Antibody Fv edits against a bacterial galactosyldiacylglycerol synthase

The target is galactosyldiacylglycerol synthase from Bacteria; the sequence used may be only one domain of it.

Target sequence: MEVRISDKATGASIGSVSREEFQFLVNQLEEESSTDADYFIDTATIDMLEDNGGSAMLVAILRAAVGESEGIDISWQQT

Starting antibody Fv, heavy chain (H:) and light chain (L:), each numbered sequentially from its first residue: VH: EVQLLESGGGLVQPGGSLRLSCAASGLTFSNYGMTWVRQAPGKGLEWVSGINRSGSRTYYADSVKGRFTISRDNSKNTLYLQMNSLRAEDTAVYYCAKLSVYLGYIAYWGQGTLVTVSS VL: DIQMTQSPSSLSASVGDRVTITCRSSQGNSRRLAWYQQKPEKAPQSLIYAASKLASGVPSRFSGSGSGTDFTLTISNLQPEDFATYYCQQLYYLLVTFGGGTKVEIK

The two are predicted to dock like this:
Amino acid sequence: MEVRISDKATGASIGSVSREEFQFLVNQLEEESSTDADYFIDTATIDMLEDNGGSAMLVAILRAAVGESEGIDISWQQT
Amino acid sequence: EVQLLESGGGLVQPGGSLRLSCAASGLTFSNYGMTWVRQAPGKGLEWVSGINRSGSRTYYADSVKGRFTISRDNSKNTLYLQMNSLRAEDTAVYYCAKLSVYLGYIAYWGQGTLVTVSS
Amino acid sequence: DIQMTQSPSSLSASVGDRVTITCRSSQGNSRRLAWYQQKPEKAPQSLIYAASKLASGVPSRFSGSGSGTDFTLTISNLQPEDFATYYCQQLYYLLVTFGGGTKVEIK
Repeated sequence: MEVRISDKATGASIGSVSREEFQFLVNQLEEESSTDADYFIDTATIDMLEDNGGSAMLVAILRAAVGESEGIDISWQQT
Repeated sequence: EVQLLESGGGLVQPGGSLRLSCAASGLTFSNYGMTWVRQAPGKGLEWVSGINRSGSRTYYADSVKGRFTISRDNSKNTLYLQMNSLRAEDTAVYYCAKLSVYLGYIAYWGQGTLVTVSS
Repeated sequence: DIQMTQSPSSLSASVGDRVTITCRSSQGNSRRLAWYQQKPEKAPQSLIYAASKLASGVPSRFSGSGSGTDFTLTISNLQPEDFATYYCQQLYYLLVTFGGGTKVEIK
């Protein structure tokens, strides 16, 4: 099944990824974060994900969503 | 418990070389980026170099670029800093440290090893 | 290159005081601002990360705030163990930049 990722502030969908792609993302962020961290995605995070083997799909949808902003908070929903 | 233990510091003449090592324990070393930070006597903290978890990406401060090489051996849980063409201004305590890249800070620091570059 | 300007370079305060240290980045950042405490002849210790979140074991009298280019560390109710040097730091992926440090001395 797929996981839909959205911009938390606007509710806009930024794309869908496989369950495996989403688990990769969570593992990367939770390995680095405490239980009180939000999932904030910026260019530096995306560069890390790509270097650590993030899929082309995951990297592309996150880069497009961040654009020229300082970063976005994301939410997700399994479908 | 996470522990980072630097070694390899000492007295060296200008133009000489040293290799620093940092033995890591209490963490899955291959999961984390690492960095070297130095502090000259009576001075502030200065970043030296960083390396990602696989070693495929390395970055250097301009003051050391071309002279210092950061590397890691994940099978030995060890970070290295090869320092060549040493100058008096490289005199400092050198800290090994673990990066939390996503959280944006240095989570763990070693105790430091002193490098003195003097004639 | 990102430059971090930390002020003041030193200050004197009494136990119980509220002190404020500022850090300004030459470029905006994405919440990746941290603060460290260092006592003489010791390694630095993490104090604040993500501009405002306390590192493990750090007393609640420490607080951080700010965004964009301007960040503040506040120590309320200064204690004898808080006399130390404080550094701000910004991280972009593997690139680390430190402020010049602020020495907090007992009056």

Every structure and binding effect described here is computed; nothing has been measured.

1. The predicted interaction between the target and the L:Y92L variant suffers. Position 92 lies in CDR-L3. In the parent, here the starting design, L:Tyr92 packs against the target's Ala44 and hydrogen-bonds to its Asp47. Leucine keeps only a marginal touch on Ala44 and has no hydrogen bond to offer Asp47. The likely reason is the loss of a side chain that is both aromatic and polar at a spot where the target presents a small residue beside an acid. The parent stays as it was.

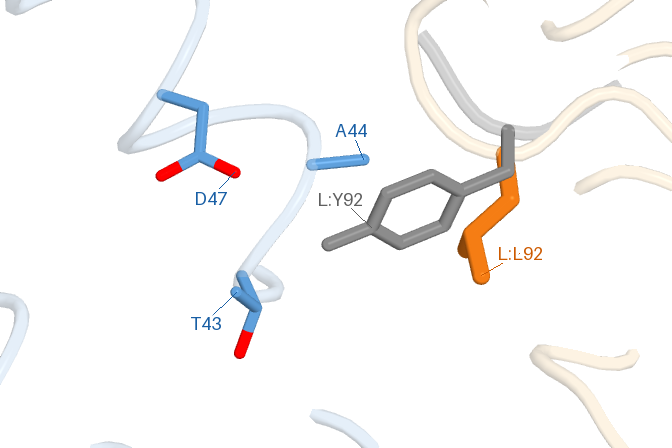
Close-up of L:Y92L with target residues Thr43, Ala44 and Asp47; the old side chain is gray, the new one orange and the target's residues blue. Dashes in these pictures mark polar contacts in a single prediction; the text counts only contacts that most of the models share.

2. Binding was evaluated for L:Y93F, which is predicted to hurt binding badly. This is the neighboring CDR-L3 position. L:Tyr93 in the parent lies against the target's Asp47, Met48 and Asp51, and it also hydrogen-bonds to Asp51. Phenylalanine keeps the ring but lacks the hydroxyl, and the model cannot place it with any certainty. Losing the polar partner for Asp51 probably contributes, though such a small change in the side chain does not obviously account for so large a drop. The parent is kept.

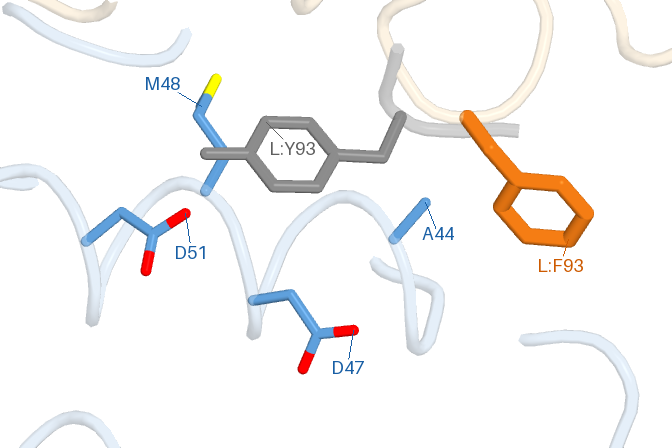
Close-up of L:Y93F with target residues Ala44, Asp47, Met48 and Asp51.

3. The binder bearing H:Y102D is predicted to engage the target far less tightly than the parent does. Position 102 is in CDR-H3. The parent's H:Tyr102 packs on Leu29 and Thr45 of the target, and its side chain hydrogen-bonds to the backbone of Phe40. Aspartate is shorter, charged and without a ring, and its modelled position is not reliable. A plausible reading is that a negative charge is a poor substitute for an aromatic ring next to Leu29. The edit is dropped.

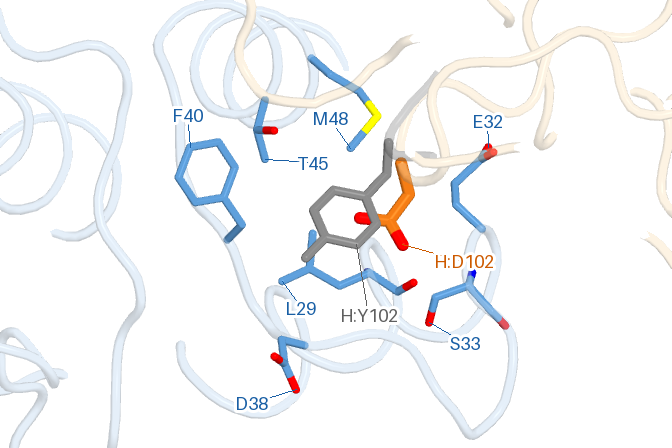
Close-up of H:Y102D, with the variant laid onto the earlier design's pose, and target residues including Leu29, Phe40, Thr45 and Met48.

4. The predicted interaction between the target and the H:N31D variant is essentially unaffected. H:Asn31, in CDR-H1, makes only slight contact with the target's Glu31 in the parent, and the aspartate that replaces it makes no lasting contact at all. Elsewhere, the unedited L:Tyr92 picks up packing and a hydrogen bond with the target's Thr43. Aspartate near a glutamate would normally be unwelcome, but the side chain probably sits too loosely at the interface for its charge to count for much. The parent does not change.

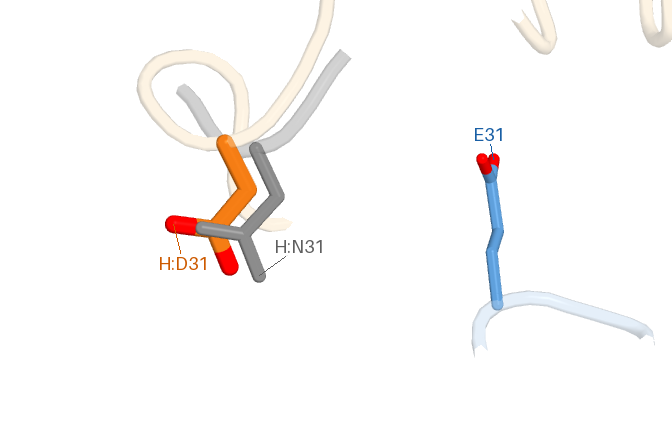
Close-up of H:N31D with target residue Glu31.

5. Binding was evaluated for H:V101W, which is predicted to hurt binding. H:Val101 sits in CDR-H3, where in the parent it packs on the target's Met48. Tryptophan is also hydrophobic, so the change is mainly one of size, and the model gives no trustworthy placement for the new side chain. The simplest inference is that the space around Met48 suits a compact aliphatic group and has trouble taking a large double ring. The candidate is set aside and the parent stands.

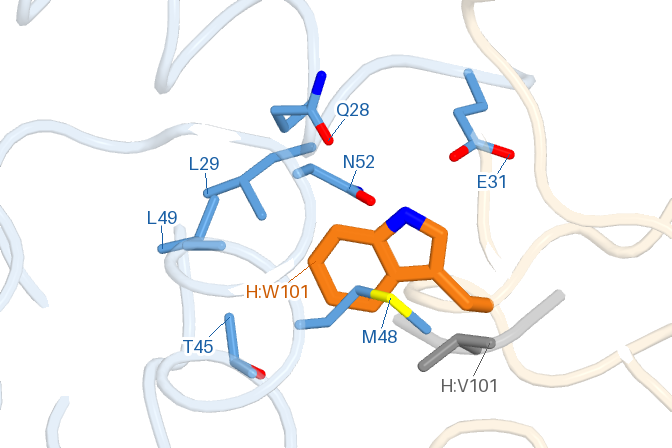
Close-up of H:V101W with target residues including Leu29, Glu31, Met48 and Asn52.

6. The binder bearing H:S100R + L:Y93L is predicted to engage the target about as tightly as the parent does. In CDR-H3, H:Ser100 only grazes the target's Glu32, whereas arginine packs on it and forms a salt bridge. In CDR-L3, L:Leu93 still packs on Asp47 and Met48 but gives up the contacts to Asp51. Other contacts shift too: H:Tyr59 gains a hydrogen bond to Asp51, while H:Leu103 comes away from Glu32 and L:Arg31 loses its salt bridge with Asp73. The new charge pairing may offset the lost tyrosine, but the two edits were not separated. Neither is carried forward.

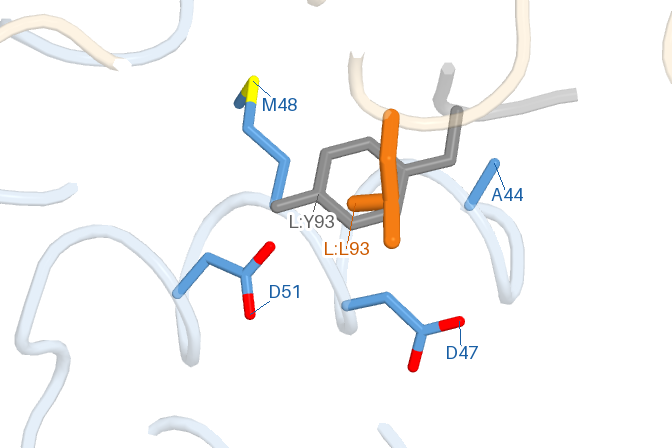
Close-up of L:Y93L with target residues Ala44, Asp47, Met48 and Asp51.

7. The predicted interaction between the target and the L:S30F + L:Y49L variant is much the same as the parent's. L:Ser30, in CDR-L1, scarcely meets the target's Glu70, and phenylalanine does no better. L:Tyr49 is a framework residue with no stable contact to the target, and leucine there has none either. Small changes occur elsewhere: L:Tyr92 gains a hydrogen bond to Thr43, and H:Tyr102 loses its packing on Thr45. An aromatic side chain probably finds little to hold beside an acidic residue such as Glu70. The parent remains.

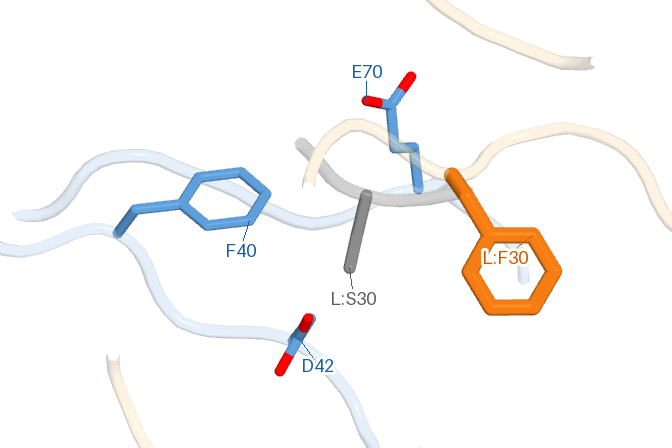
Close-up of L:S30F with target residues Phe40, Asp42 and Glu70.

8. Binding was evaluated for H:V101R + H:Y102F + L:R32K, which is predicted to hurt binding badly. The parent uses H:Val101 against the target's Met48, H:Tyr102 against Leu29, Thr45 and the backbone of Phe40, and L:Arg32, in CDR-L1, for a salt bridge with Asp42 and a hydrogen bond to Thr45. None of the three replacements is placed reliably. Arginine beside Met48 puts a charge where a hydrophobic group had been, which may well be costly, but the blame cannot be divided among the edits. All three are discarded.

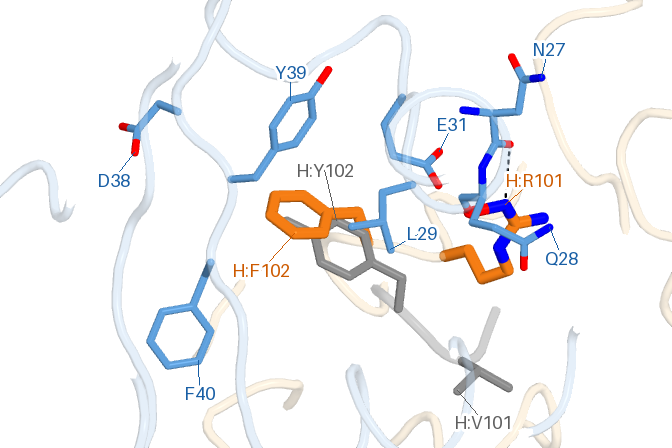
Close-up of H:Y102F and H:V101R with target residues including Leu29, Glu31, Tyr39 and Phe40.

9. The binder bearing H:S100I + H:Y102L + L:Y49L is predicted to engage the target far less tightly than the parent does. In CDR-H3, H:Ser100 has only a light touch on the target's Glu32, while H:Tyr102 packs on Leu29 and Thr45 and hydrogen-bonds to the backbone of Phe40. The framework residue L:Tyr49 has no settled contact. The model is unsure of all three new side chains. Leucine at 102 lacks both the ring and the hydroxyl, a likely handicap, though the edits were only tried together. The parent is retained.

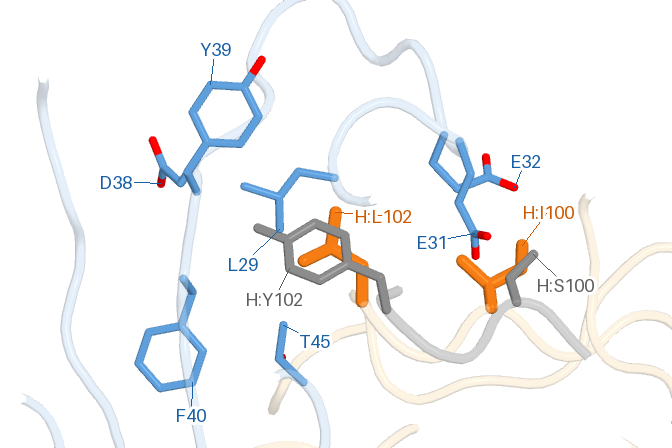
Close-up of H:Y102L and H:S100I with target residues including Leu29, Glu32, Phe40 and Thr45.

10. The predicted interaction between the target and the L:R31A variant suffers. L:Arg31 belongs to CDR-L1, and in the parent it packs on the target's Phe40 while forming a salt bridge with Asp73. Alanine makes no steady contact with the target. It is uncharged and very short, so it probably cannot replace either interaction, and the loss of packing on Phe40 may matter as much as the loss of charge. The starting design is still the parent.

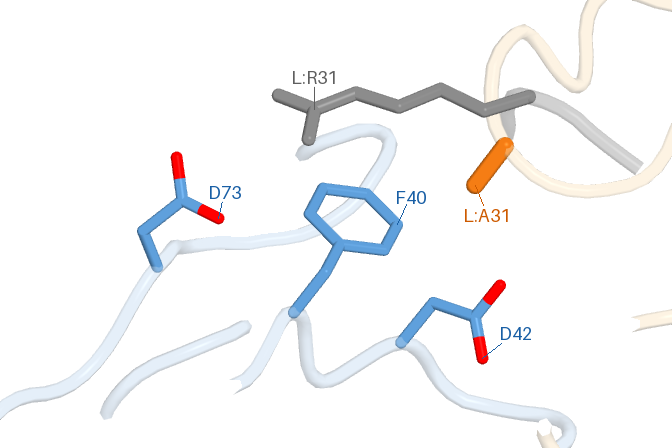
Close-up of L:R31A with target residues Phe40, Asp42 and Asp73.

11. Binding was evaluated for H:V101I, which is predicted to help binding. In CDR-H3, valine and isoleucine both pack on the target's Met48, so the contact is kept rather than replaced. L:Tyr92 also gains a hydrogen bond to Thr43. Isoleucine is one carbon larger than valine and still branched and aliphatic, so a little more hydrophobic surface against Met48 is the likely source of the gain. This candidate becomes the new parent, and H:Ile101 is carried forward.

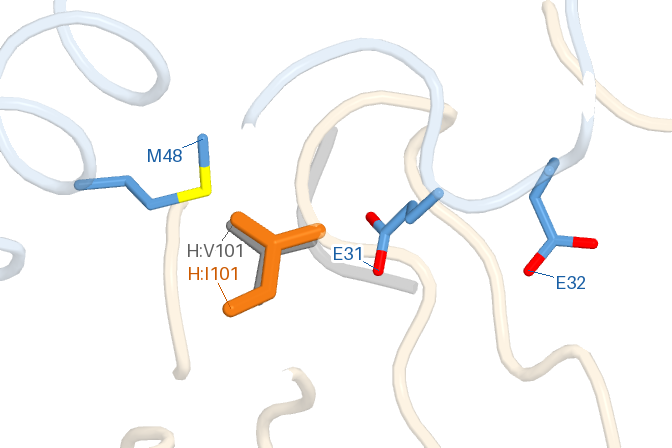
Close-up of H:V101I with target residues Glu31, Glu32 and Met48.

12. The binder bearing H:N31D + H:R53K + H:S100K is predicted to engage the target more tightly than the parent does. H:Asp31, like the asparagine before it, has no steady contact. In CDR-H2, H:Lys53 packs on the target's Asn52 just as arginine did. In CDR-H3, H:Ser100 had a hydrogen bond to Glu31 and packing on Glu32, and lysine packs on Glu30 instead. H:Arg57 gains packing on Asp51. A positive charge at 100 plausibly suits this run of glutamates, but the edits are not separated. All three pass into the new parent.

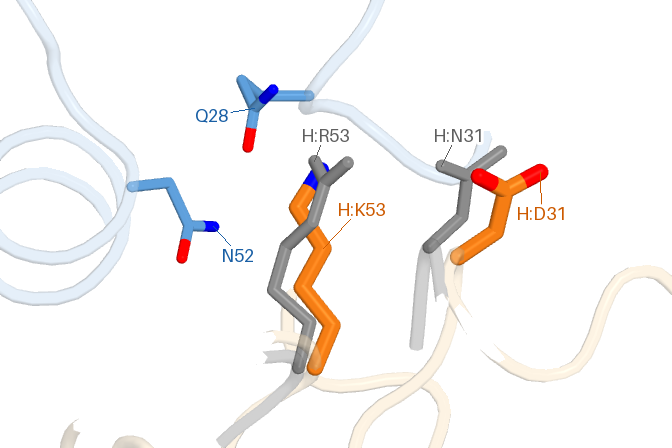
Close-up of H:R53K and H:N31D with target residues Gln28 and Asn52.

13. The predicted interaction between the target and the H:I101Y + L:Y49S + L:A50E variant suffers badly. H:Tyr101 still packs on the target's Met48, as isoleucine does in the parent. The framework position L:49 and the CDR-L2 position L:50 have no steady contact before or after their edits. The listed contacts therefore do not explain the size of the loss. Tyrosine's bulk beside Met48 is one possible cause, but the light-chain edits cannot be excluded. The parent is unchanged.

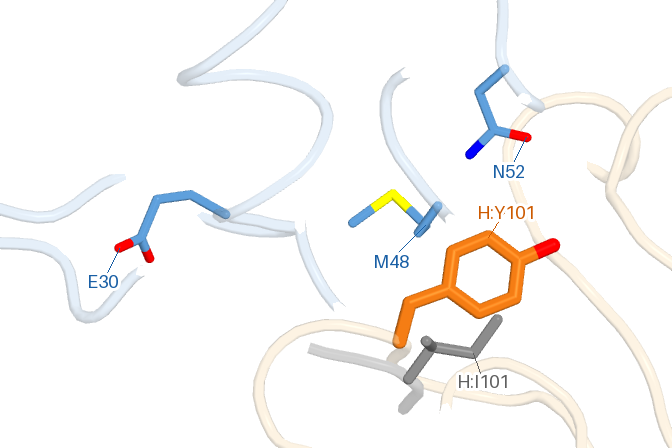
Close-up of H:I101Y with target residues Glu30, Met48 and Asn52.

14. Binding was evaluated for H:L99T, which is predicted to hurt binding badly. H:Leu99 is in CDR-H3 but has no steady contact with the target, and neither does the threonine that replaces it. No interface contact explains the result. Leucine is larger and more hydrophobic than threonine, so it may help hold the loop in shape from within the antibody, though that is only an inference. The parent keeps its leucine.

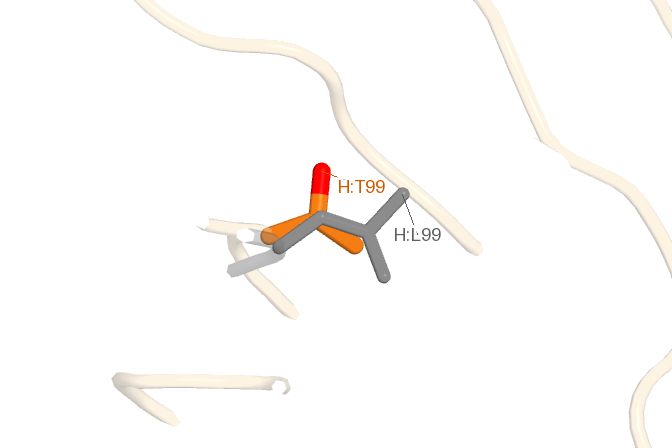
Close-up of H:L99T, with no target residue close enough to be drawn.

15. The binder bearing H:L103R + L:Y93T is predicted to engage the target far less tightly than the parent does. In the parent, H:Leu103 of CDR-H3 packs on the target's Glu30 and Glu32, and L:Tyr93 of CDR-L3 covers Asp47, Met48 and Asp51 with a hydrogen bond to Asp51. Neither new side chain is modelled with confidence. Threonine is much smaller than tyrosine and probably cannot cover the same surface. Arginine might have been expected to suit the glutamates, yet its own effect is hidden by the pairing. Both edits are rejected.

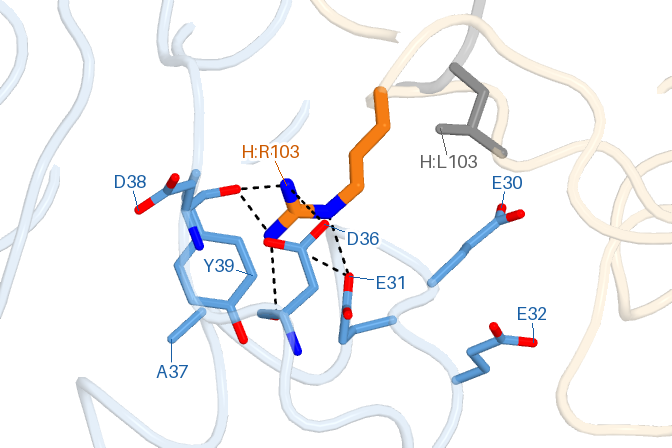
Close-up of H:L103R with target residues including Glu30, Glu31, Glu32 and Asp38.

16. The predicted interaction between the target and the H:K100F + L:R32N + L:Y49E variant suffers. H:Lys100 packs on the target's Glu30, while phenylalanine packs on Glu32. L:Arg32 loses its salt bridge with Asp42 and its hydrogen bond to Thr45, since asparagine makes no steady contact. L:Glu49 makes none either. The backbones of H:Ile101 and H:Tyr102 do gain hydrogen bonds to Glu32. Two positive charges are lost and a negative one is added facing an acidic target, a reasonable explanation for the set as a whole. The parent holds.

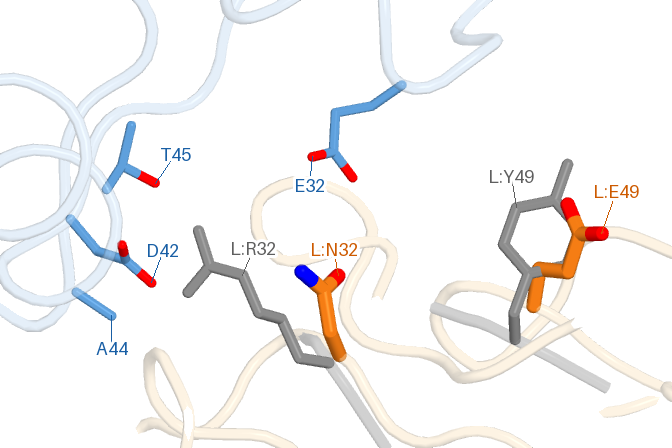
Close-up of L:R32N and L:Y49E with target residues Glu32, Asp42, Ala44 and Thr45.

17. Binding was evaluated for H:Y32N + L:R32N, which is predicted to help binding. In CDR-H1, the parent's H:Tyr32 makes only a passing contact with the target's Glu30, and asparagine hydrogen-bonds to it. In CDR-L1, L:Arg32 again gives up its salt bridge with Asp42 and its hydrogen bond to Thr45. The compact polar group at H:32 probably suits Glu30 better than the tyrosine did. The pair was tested only as a unit, so the light-chain edit may be helpful, neutral or merely tolerated. Both edits enter the new parent.

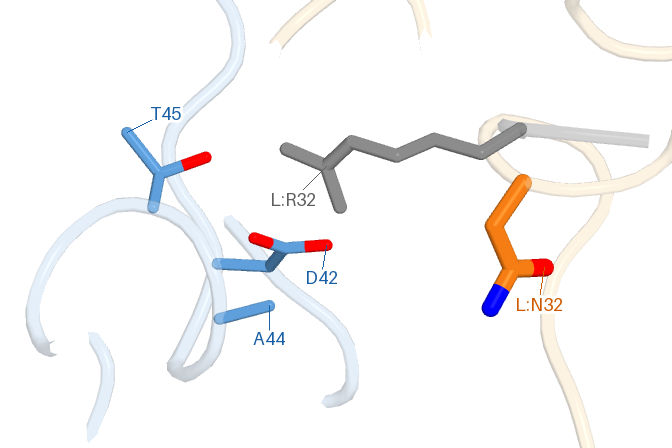
Close-up of L:R32N with target residues Asp42, Ala44 and Thr45.

18. The binder bearing H:K53N + L:Y92S is predicted to engage the target far less tightly than the parent does. In CDR-H2, H:Lys53 packs on the target's Asn52, and the shorter asparagine hardly reaches it. In CDR-L3, L:Tyr92 packs on Thr43 and Ala44 and hydrogen-bonds to Thr43 and Asp47, whereas serine retains only a faint contact with Ala44. Serine has a hydroxyl but no ring, so it probably cannot span this patch. The two losses are not separated, and the parent is kept.

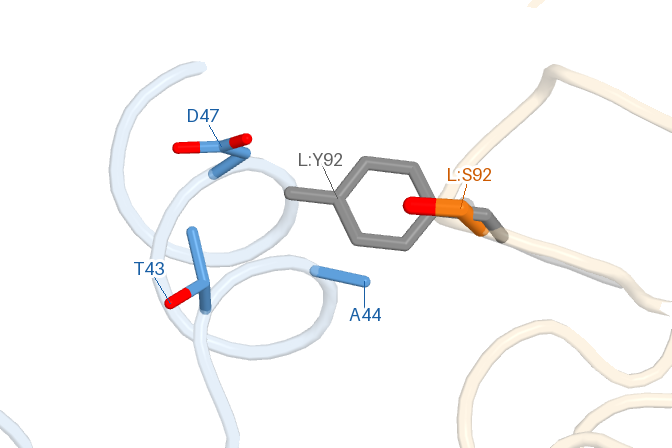
Close-up of L:Y92S with target residues Thr43, Ala44 and Asp47.

The overall best is therefore the candidate bearing H:Y32N + L:R32N, which also carries H:N31D, H:R53K, H:S100K and H:V101I. It is predicted to bind far better than the starting design, with moderate confidence in its modelled interface.

Final antibody Fv: VH: EVQLLESGGGLVQPGGSLRLSCAASGLTFSDNGMTWVRQAPGKGLEWVSGINKSGSRTYYADSVKGRFTISRDNSKNTLYLQMNSLRAEDTAVYYCAKLKIYLGYIAYWGQGTLVTVSS VL: DIQMTQSPSSLSASVGDRVTITCRSSQGNSRNLAWYQQKPEKAPQSLIYAASKLASGVPSRFSGSGSGTDFTLTISNLQPEDFATYYCQQLYYLLVTFGGGTKVEIK

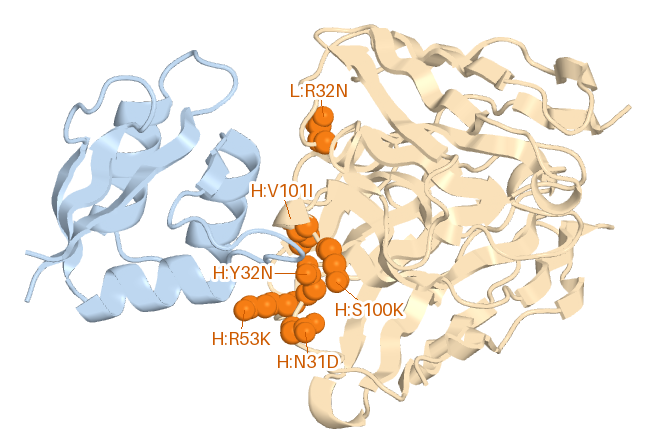
The whole final complex, with the target pale blue, the binder pale orange and the side chains that differ from the start shown as orange spheres.

What this target wants from a binder, as far as the predictions go, is a few well-shaped aromatic and aliphatic contacts surrounded by polar and positively charged groups that suit its many acids. In CDR-L3, they favor tyrosine at L:92, where both leucine and, in a pair, serine fare worse. They also favor tyrosine at L:93 beside Met48 and Asp51, although leucine was tolerated there alongside H:S100R. In CDR-H3, tyrosine at H:102 looks important: aspartate alone is very damaging, and phenylalanine and leucine appear only in failing combinations. H:101 favors a branched aliphatic side chain against Met48, isoleucine over valine, and tryptophan is disfavored there. Tyrosine and arginine also look poor at 101, with less certainty because they came with other edits.

Near Glu30 to Glu32, the predictions lean toward lysine at H:100 and asparagine at H:32, each supported only within a group of edits. L:Arg31 is worth keeping for its packing on Phe40, while L:Arg32 appears dispensable in the final setting despite its salt bridge. H:Leu99 deserves protection even though it does not touch the target. The main things to avoid are shortening the CDR-L3 tyrosines, placing bulk or charge against Met48, and assuming that a residue without contacts is free to change.